Scientist: The target is a tail assembly chaperone from Proteiniclasticum: MAKVYDIVNRLKNEKPIIKLTEDRSFQVYTSKNSAILIKGIAEDKDIDEFKRIDMIIEAGLGKEALDLVNELELTIPELTIIVNAIMAAISDIELEEMEKLADEEVKKQRKK

The starting nanobody, numbered sequentially, is: EVQLVESGGGLVQAGGSLRLSCVASGITLSNYLMAWYRQPPGNERDWVATIYKGDTAYADSVKGRFTVSRDNAKNTLYLQMNSLEPEDTATYYCWDPYDDIWGQGTLVTVSS

This is the structural model for those sequences.
Amino acid sequence: MAKVYDIVNRLKNEKPIIKLTEDRSFQVYTSKNSAILIKGIAEDKDIDEFKRIDMIIEAGLGKEALDLVNELELTIPELTIIVNAIMAAISDIELEEMEKLADEEVKKQRKK
Amino acid sequence: EVQLVESGGGLVQAGGSLRLSCVASGITLSNYLMAWYRQPPGNERDWVATIYKGDTAYADSVKGRFTVSRDNAKNTLYLQMNSLEPEDTATYYCWDPYDDIWGQGTLVTVSS
């Protein structure tokens, strides 16, 4: 008899939400193909960092979210928070954990 | 109704070149992030390249050989593939992530 793994209740198909302001929230595109896209953009080190950030925000949250981010005139640390939140959402981990992973990677690169 | 139609695939010798086209209808491409994916025989779809306005990103395996571009007057996305290798053999798809619309794909076969 074949073993059945019943995972129906674990396949929620719910999109995570990132709240950018008190009044503005956006769903994250977290499908497999969206995650592949976002991770591929994040790994392309040959493009300018700000262009990479724009593409990640657009791919993860959509055009309206990127337009809002650009209107807010955020600092580089604030833009990094948004990128880490998108990466956390597609990886299904907490933002604090993603920030720790990002910090550890920066420390490794500096020690080289 | 949004439709994407790829064309330009075919059989080519290793070291050769092809240009793929993706004609869009029902959507104006000029301000949307668009992507090229490929699916080698018997394998999963994988990311090739992305274009957002004038900015591009590429998978490491195609950098320096492939160029994505857009002709807004023709509402067409292009993938110029140079120095083709047998491992580039795949069905190539263009993708509109925001509407989650794929083209039908165009087959590229690179013979050694």

Colleague: Every structure and binding effect here is computed rather than measured.

Scientist: What do A57→L and Y58→Q do in the binder's CDR2?

Colleague: Computed binding goes down sharply. A57 rested against target D44, and Y58 made a backbone hydrogen bond to it. The mutant cannot be placed reliably, so neither mutation can be singled out.

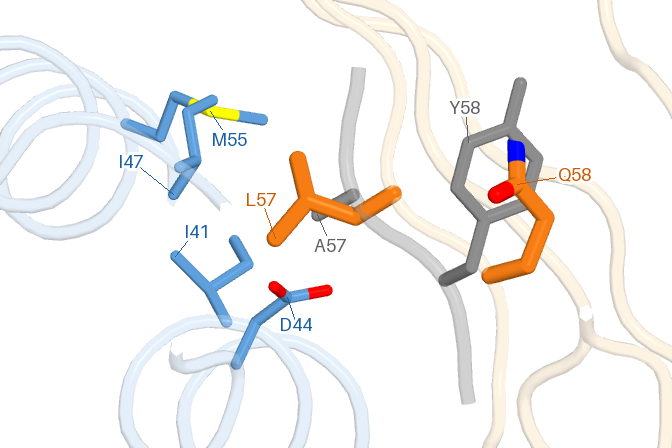
A57→L and Y58→Q, with old side chains gray, new ones orange, and target I41, D44, I47 and M55 blue. In every panel, a dashed line is a polar contact in that particular model; only those that persist from model to model count as bonds in the text.

Scientist: And Y98→G in CDR3?

Colleague: Computed binding goes up, making this the baseline. The tyrosine lay against target Y29 and G62, whereas glycine makes a backbone hydrogen bond to Y29. Binder Y52 also gains a hydrogen bond to target D54, though some other contacts disappear. Removing the ring may let the loop settle closer.

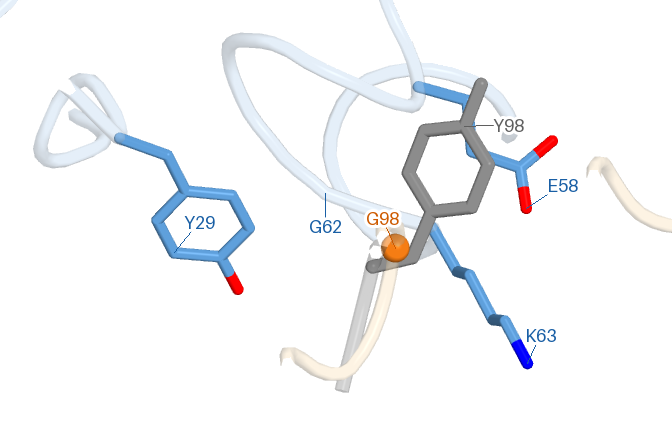
Y98→G near target Y29 and G62, with the old binder laid onto the new pose.

Scientist: What about T56→S in CDR2 with P97→L in CDR3?

Colleague: That pair takes computed binding down. T56 had no steady partner, and serine only grazes target I47 and M55. Leucine trades proline's contact with target L37 for Y29 and A59, and binder W95 loses L37 too. Letting go of that hydrophobic side chain may be the cost.

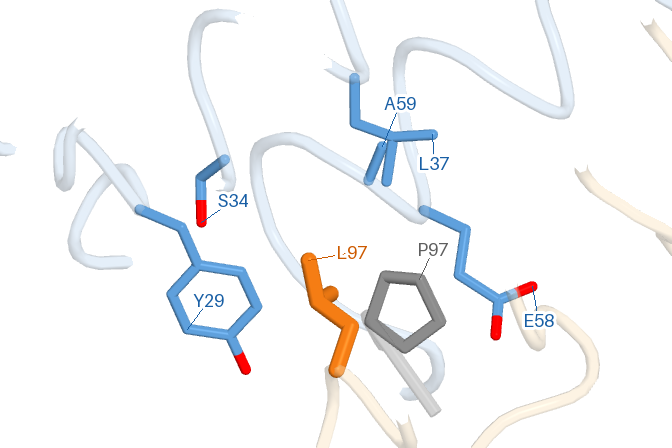
P97→L with target Y29, L37 and A59.

Scientist: Suppose P97→L comes with K53→R in CDR2.

Colleague: Computed binding again goes down. K53 only brushed target K51 and D54, while arginine forms a salt bridge with target D67. But L97 makes the same trade as before, and binder Y52 loses its hydrogen bond to target D54.

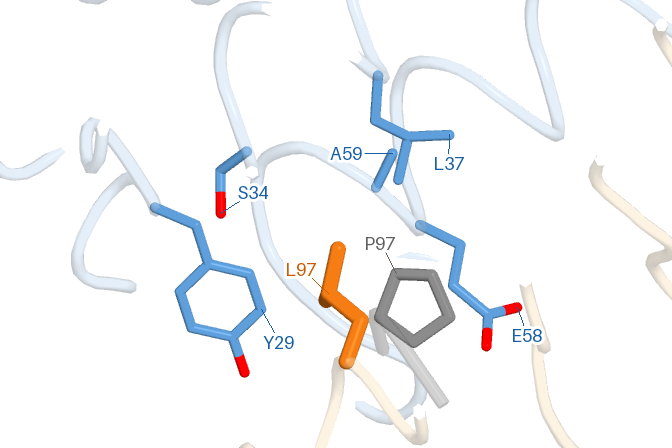
P97→L in this mutant, beside target Y29, L37 and A59.

Scientist: How does L33→V in CDR1 fare with T56→S?

Colleague: Computed binding goes up, and both join the baseline. The shorter valine keeps leucine's contacts with target M55 and E58 but loses A59. S56 lightly touches target D44 and I47, and binder A57 now meets D44. These small changes don't clearly explain the gain.

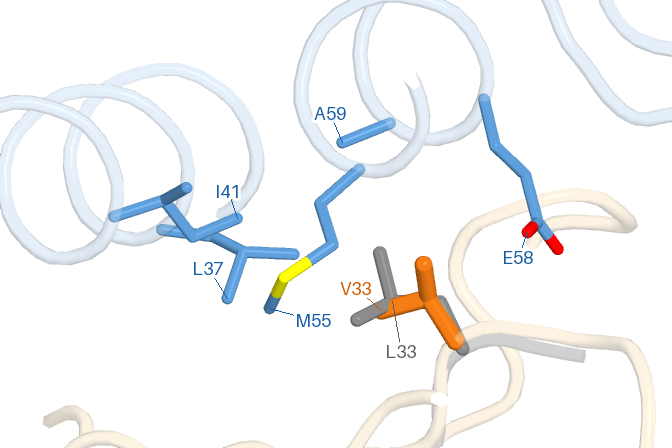
L33→V with target M55, E58 and A59.

Scientist: What happens with Y52→K and K53→I in CDR2?

Colleague: Computed binding drops steeply, with no dependable pose. Y52 lay against target K51, D54 and M55 and hydrogen-bonded to D54, whereas K53 hardly reached the target. Replacing the ring with a positive charge beside target K51 is a plausible cause, but the mutations come together.

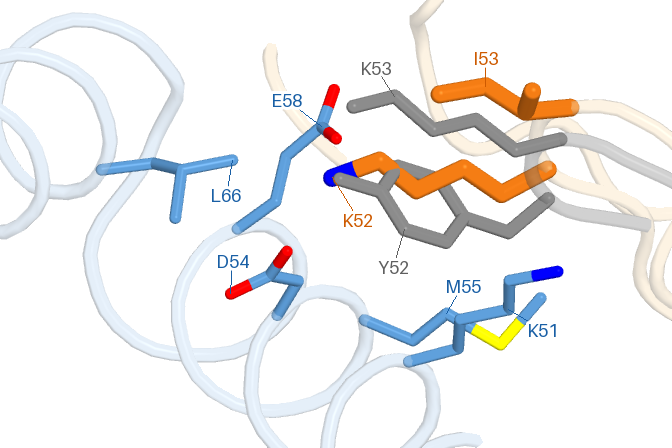
Y52→K and K53→I with target K51, D54 and M55.

Scientist: And G98→Y, restoring the tyrosine?

Colleague: It sends computed binding far down. Glycine's backbone bonded to target Y29, and the mutant has no convincing placement. This fits a preference for a small residue here, although the starting design did accommodate tyrosine.

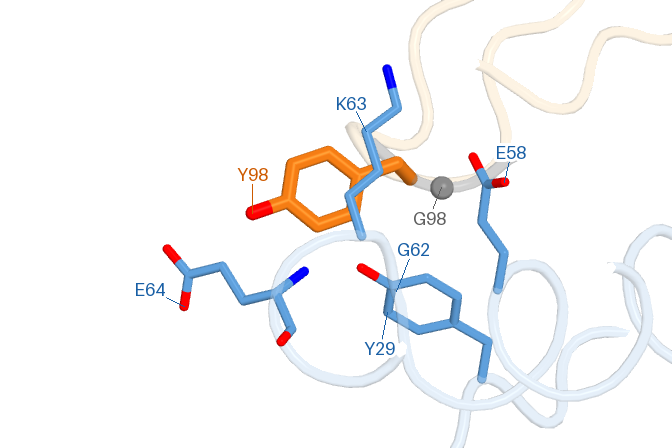
G98→Y laid onto the earlier pose, near target Y29 and G62.

Scientist: What of Y32→H in CDR1 with W95→V in CDR3?

Colleague: Computed binding falls a long way, and the pose is uncertain. Y32 touched target E58 and K63, while W95 covered target N33, S34 and L37. Both replacements are smaller, and valine probably cannot span that stretch of helix.

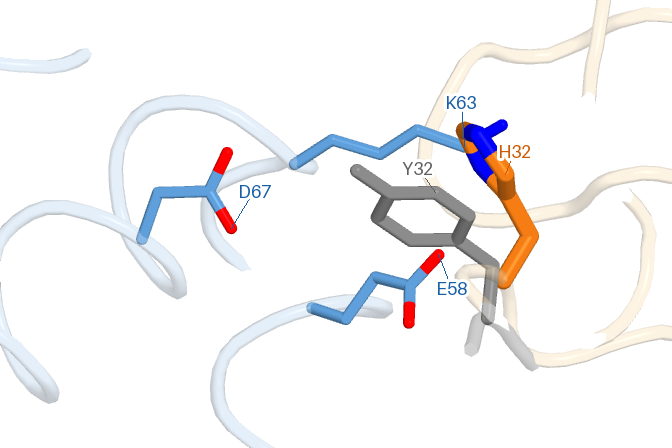
Y32→H laid onto the earlier pose, near target E58 and K63.

Scientist: How about I27→Y in CDR1 with W95→S?

Colleague: Here too computed binding goes down heavily, without a reliable pose. I27 leaned on target K63, and a small polar serine offers target L37 little of tryptophan's surface. Both mutants lacking W95 suggest it matters, though neither isolates it.

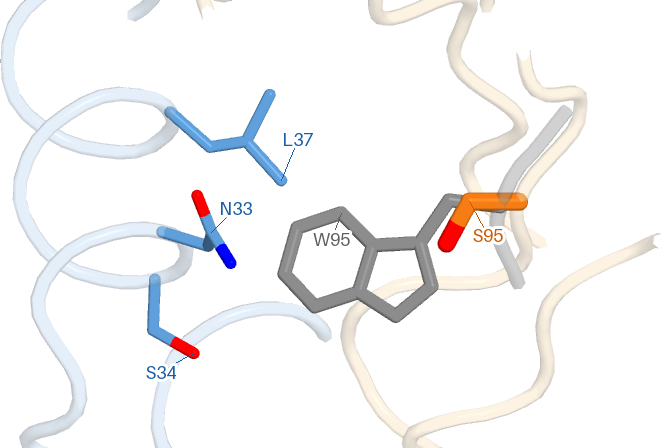
W95→S laid onto the earlier pose, near target N33, S34 and L37.

Scientist: What do T50→L and D55→Y do in CDR2?

Colleague: They bring computed binding down. Binder position 50 keeps target M55 but swaps L37 for I41. D55 had a salt bridge with target K51 and a hydrogen bond to the backbone of target D48. Tyrosine loses both, bonding to target D44 instead and lying against I47, K51 and M55. The new contacts apparently don't repay the losses.

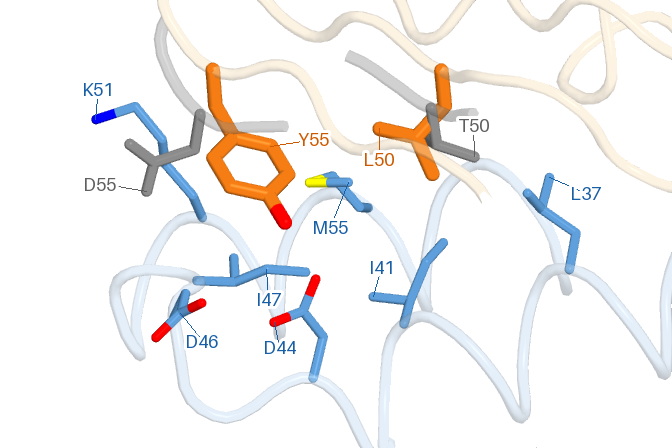
D55→Y and T50→L with target L37, I41, D44 and K51.

Scientist: And T50→L with V33→W?

Colleague: Computed binding goes far down, leaving no trustworthy pose. V33 touched target M55 and E58, and T50 touched target L37 and M55. Enlarging two side chains that meet the same methionine may overcrowd it.

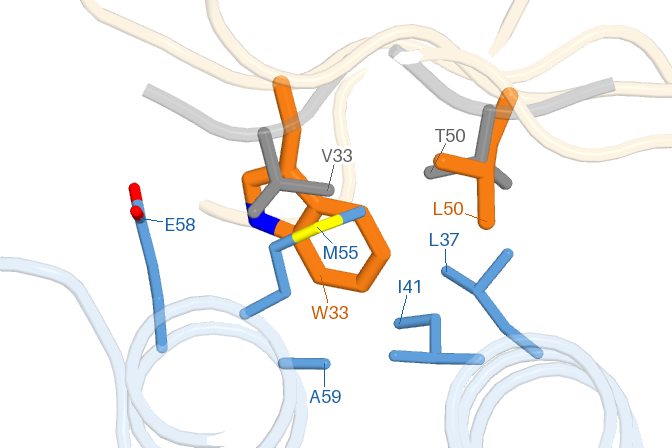
V33→W and T50→L with target L37, M55 and E58.

Scientist: What does K53→R do alone?

Colleague: Computed binding goes down sharply. Lysine only skimmed target K51, arginine finds no steady partner, and binder Y58 gains a backbone hydrogen bond to target D44. The contacts don't explain so large a drop.

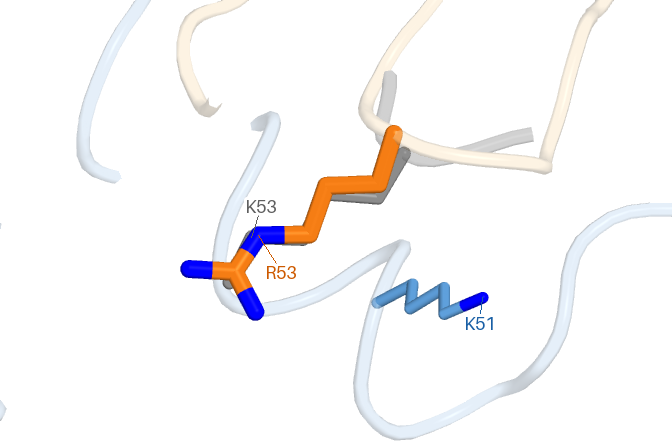
K53→R with target K51.

Scientist: How about V33→L with D55→Q?

Colleague: Computed binding goes up, and this mutant becomes the baseline. The restored leucine adds target I41 and A59 to valine's contacts. Glutamine gives up the salt bridge with target K51, yet still touches I47 and K51 and bonds to the backbone of D48. The charge therefore seems dispensable, although either mutation could supply the gain.

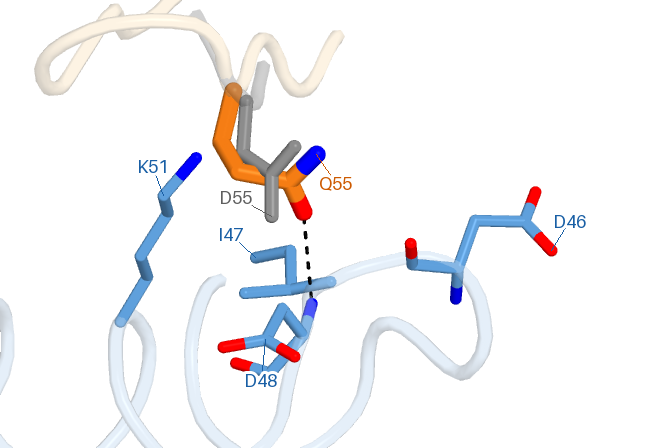
D55→Q with target I47, D48 and K51.

Scientist: And P97→L by itself?

Colleague: Computed binding falls steeply. Leucine again leaves target L37 for Y29 and A59. The pose shifts, binder L33 loses target A59, and framework Y37 loses its hydrogen bond to the backbone of target L37. Proline's rigid ring may hold CDR3 in a shape that suits this helix, which fits all three mutants carrying L97.

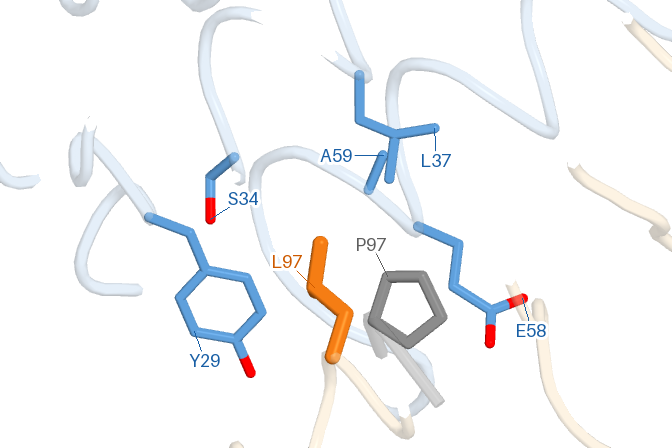
P97→L alone, with target Y29, L37 and A59.

Scientist: What comes of Y52→I?

Colleague: A large drop in computed binding. Isoleucine keeps target M55 but loses K51 and D54, and it has no hydroxyl for hydrogen bonding. Binder Q55 also loses its bond to target D48. Salt bridges from binder K63 to target D44 and D46 appear without compensating, so tyrosine's reach and polar tip probably matter.

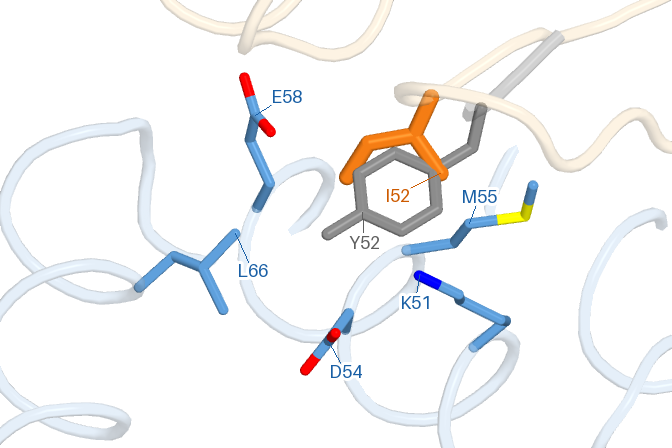
Y52→I with target K51, D54 and M55.

Scientist: What about K53→R on this baseline?

Colleague: Computed binding is essentially unchanged, so the baseline stays. Lysine had no stable contact, and arginine's backbone hydrogen bond to target K51 brings no evident benefit. Given the earlier drop, its effect seems to depend on the surrounding sequence.

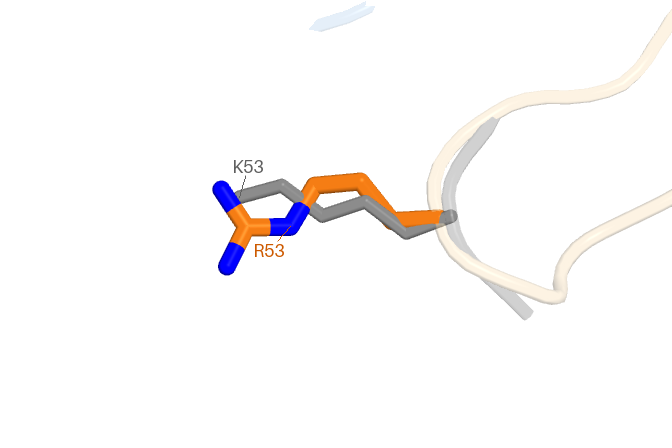
K53→R, with no target residue close enough to be drawn.

Scientist: Which design comes out best?

Colleague: The one carrying D55→Q, T56→S and Y98→G: EVQLVESGGGLVQAGGSLRLSCVASGITLSNYLMAWYRQPPGNERDWVATIYKGQSAYADSVKGRFTVSRDNAKNTLYLQMNSLEPEDTATYYCWDPGDDIWGQGTLVTVSS

Its computed binding is far above that of the starting design, and the predicted interface is moderately confident.

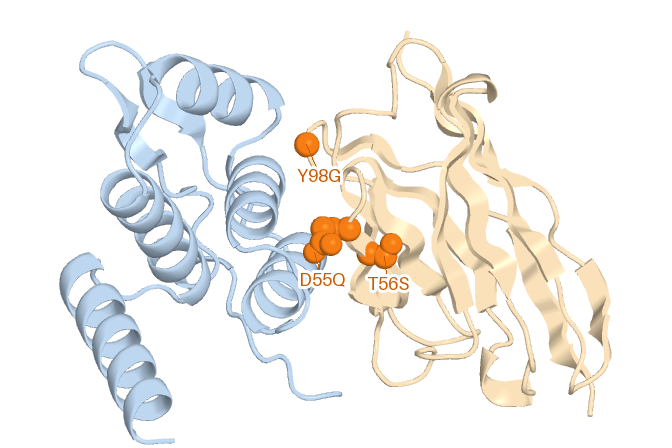
The final complex, with the target pale blue, the binder pale orange, and side chains that differ from the start as orange spheres.

Scientist: So what does this target want from a binder?

Colleague: The predictions favor covering the target helix around N33 and L37 with binder W95 and P97, supported by T50 and framework Y37, W47 and W102. Along the target helix from K51 to A59, they favor a tyrosine at binder position 52, bonding to target D54, and a medium aliphatic side chain at binder position 33. Binder position 55 suits a polar group that reaches the backbone of target D48, and position 98 suits glycine, whose backbone meets target Y29. Salt bridges also link binder E44 to target K32, and binder D96 and D99 to target K63.

On the binder, the predictions argue against leucine at 97, tyrosine at 98 and replacing Y52, while arginine at 53 is neutral at best. Shrinking W95, enlarging 33 and 50 together, and changing 57 and 58 also look unfavorable, though that evidence comes only from paired mutations.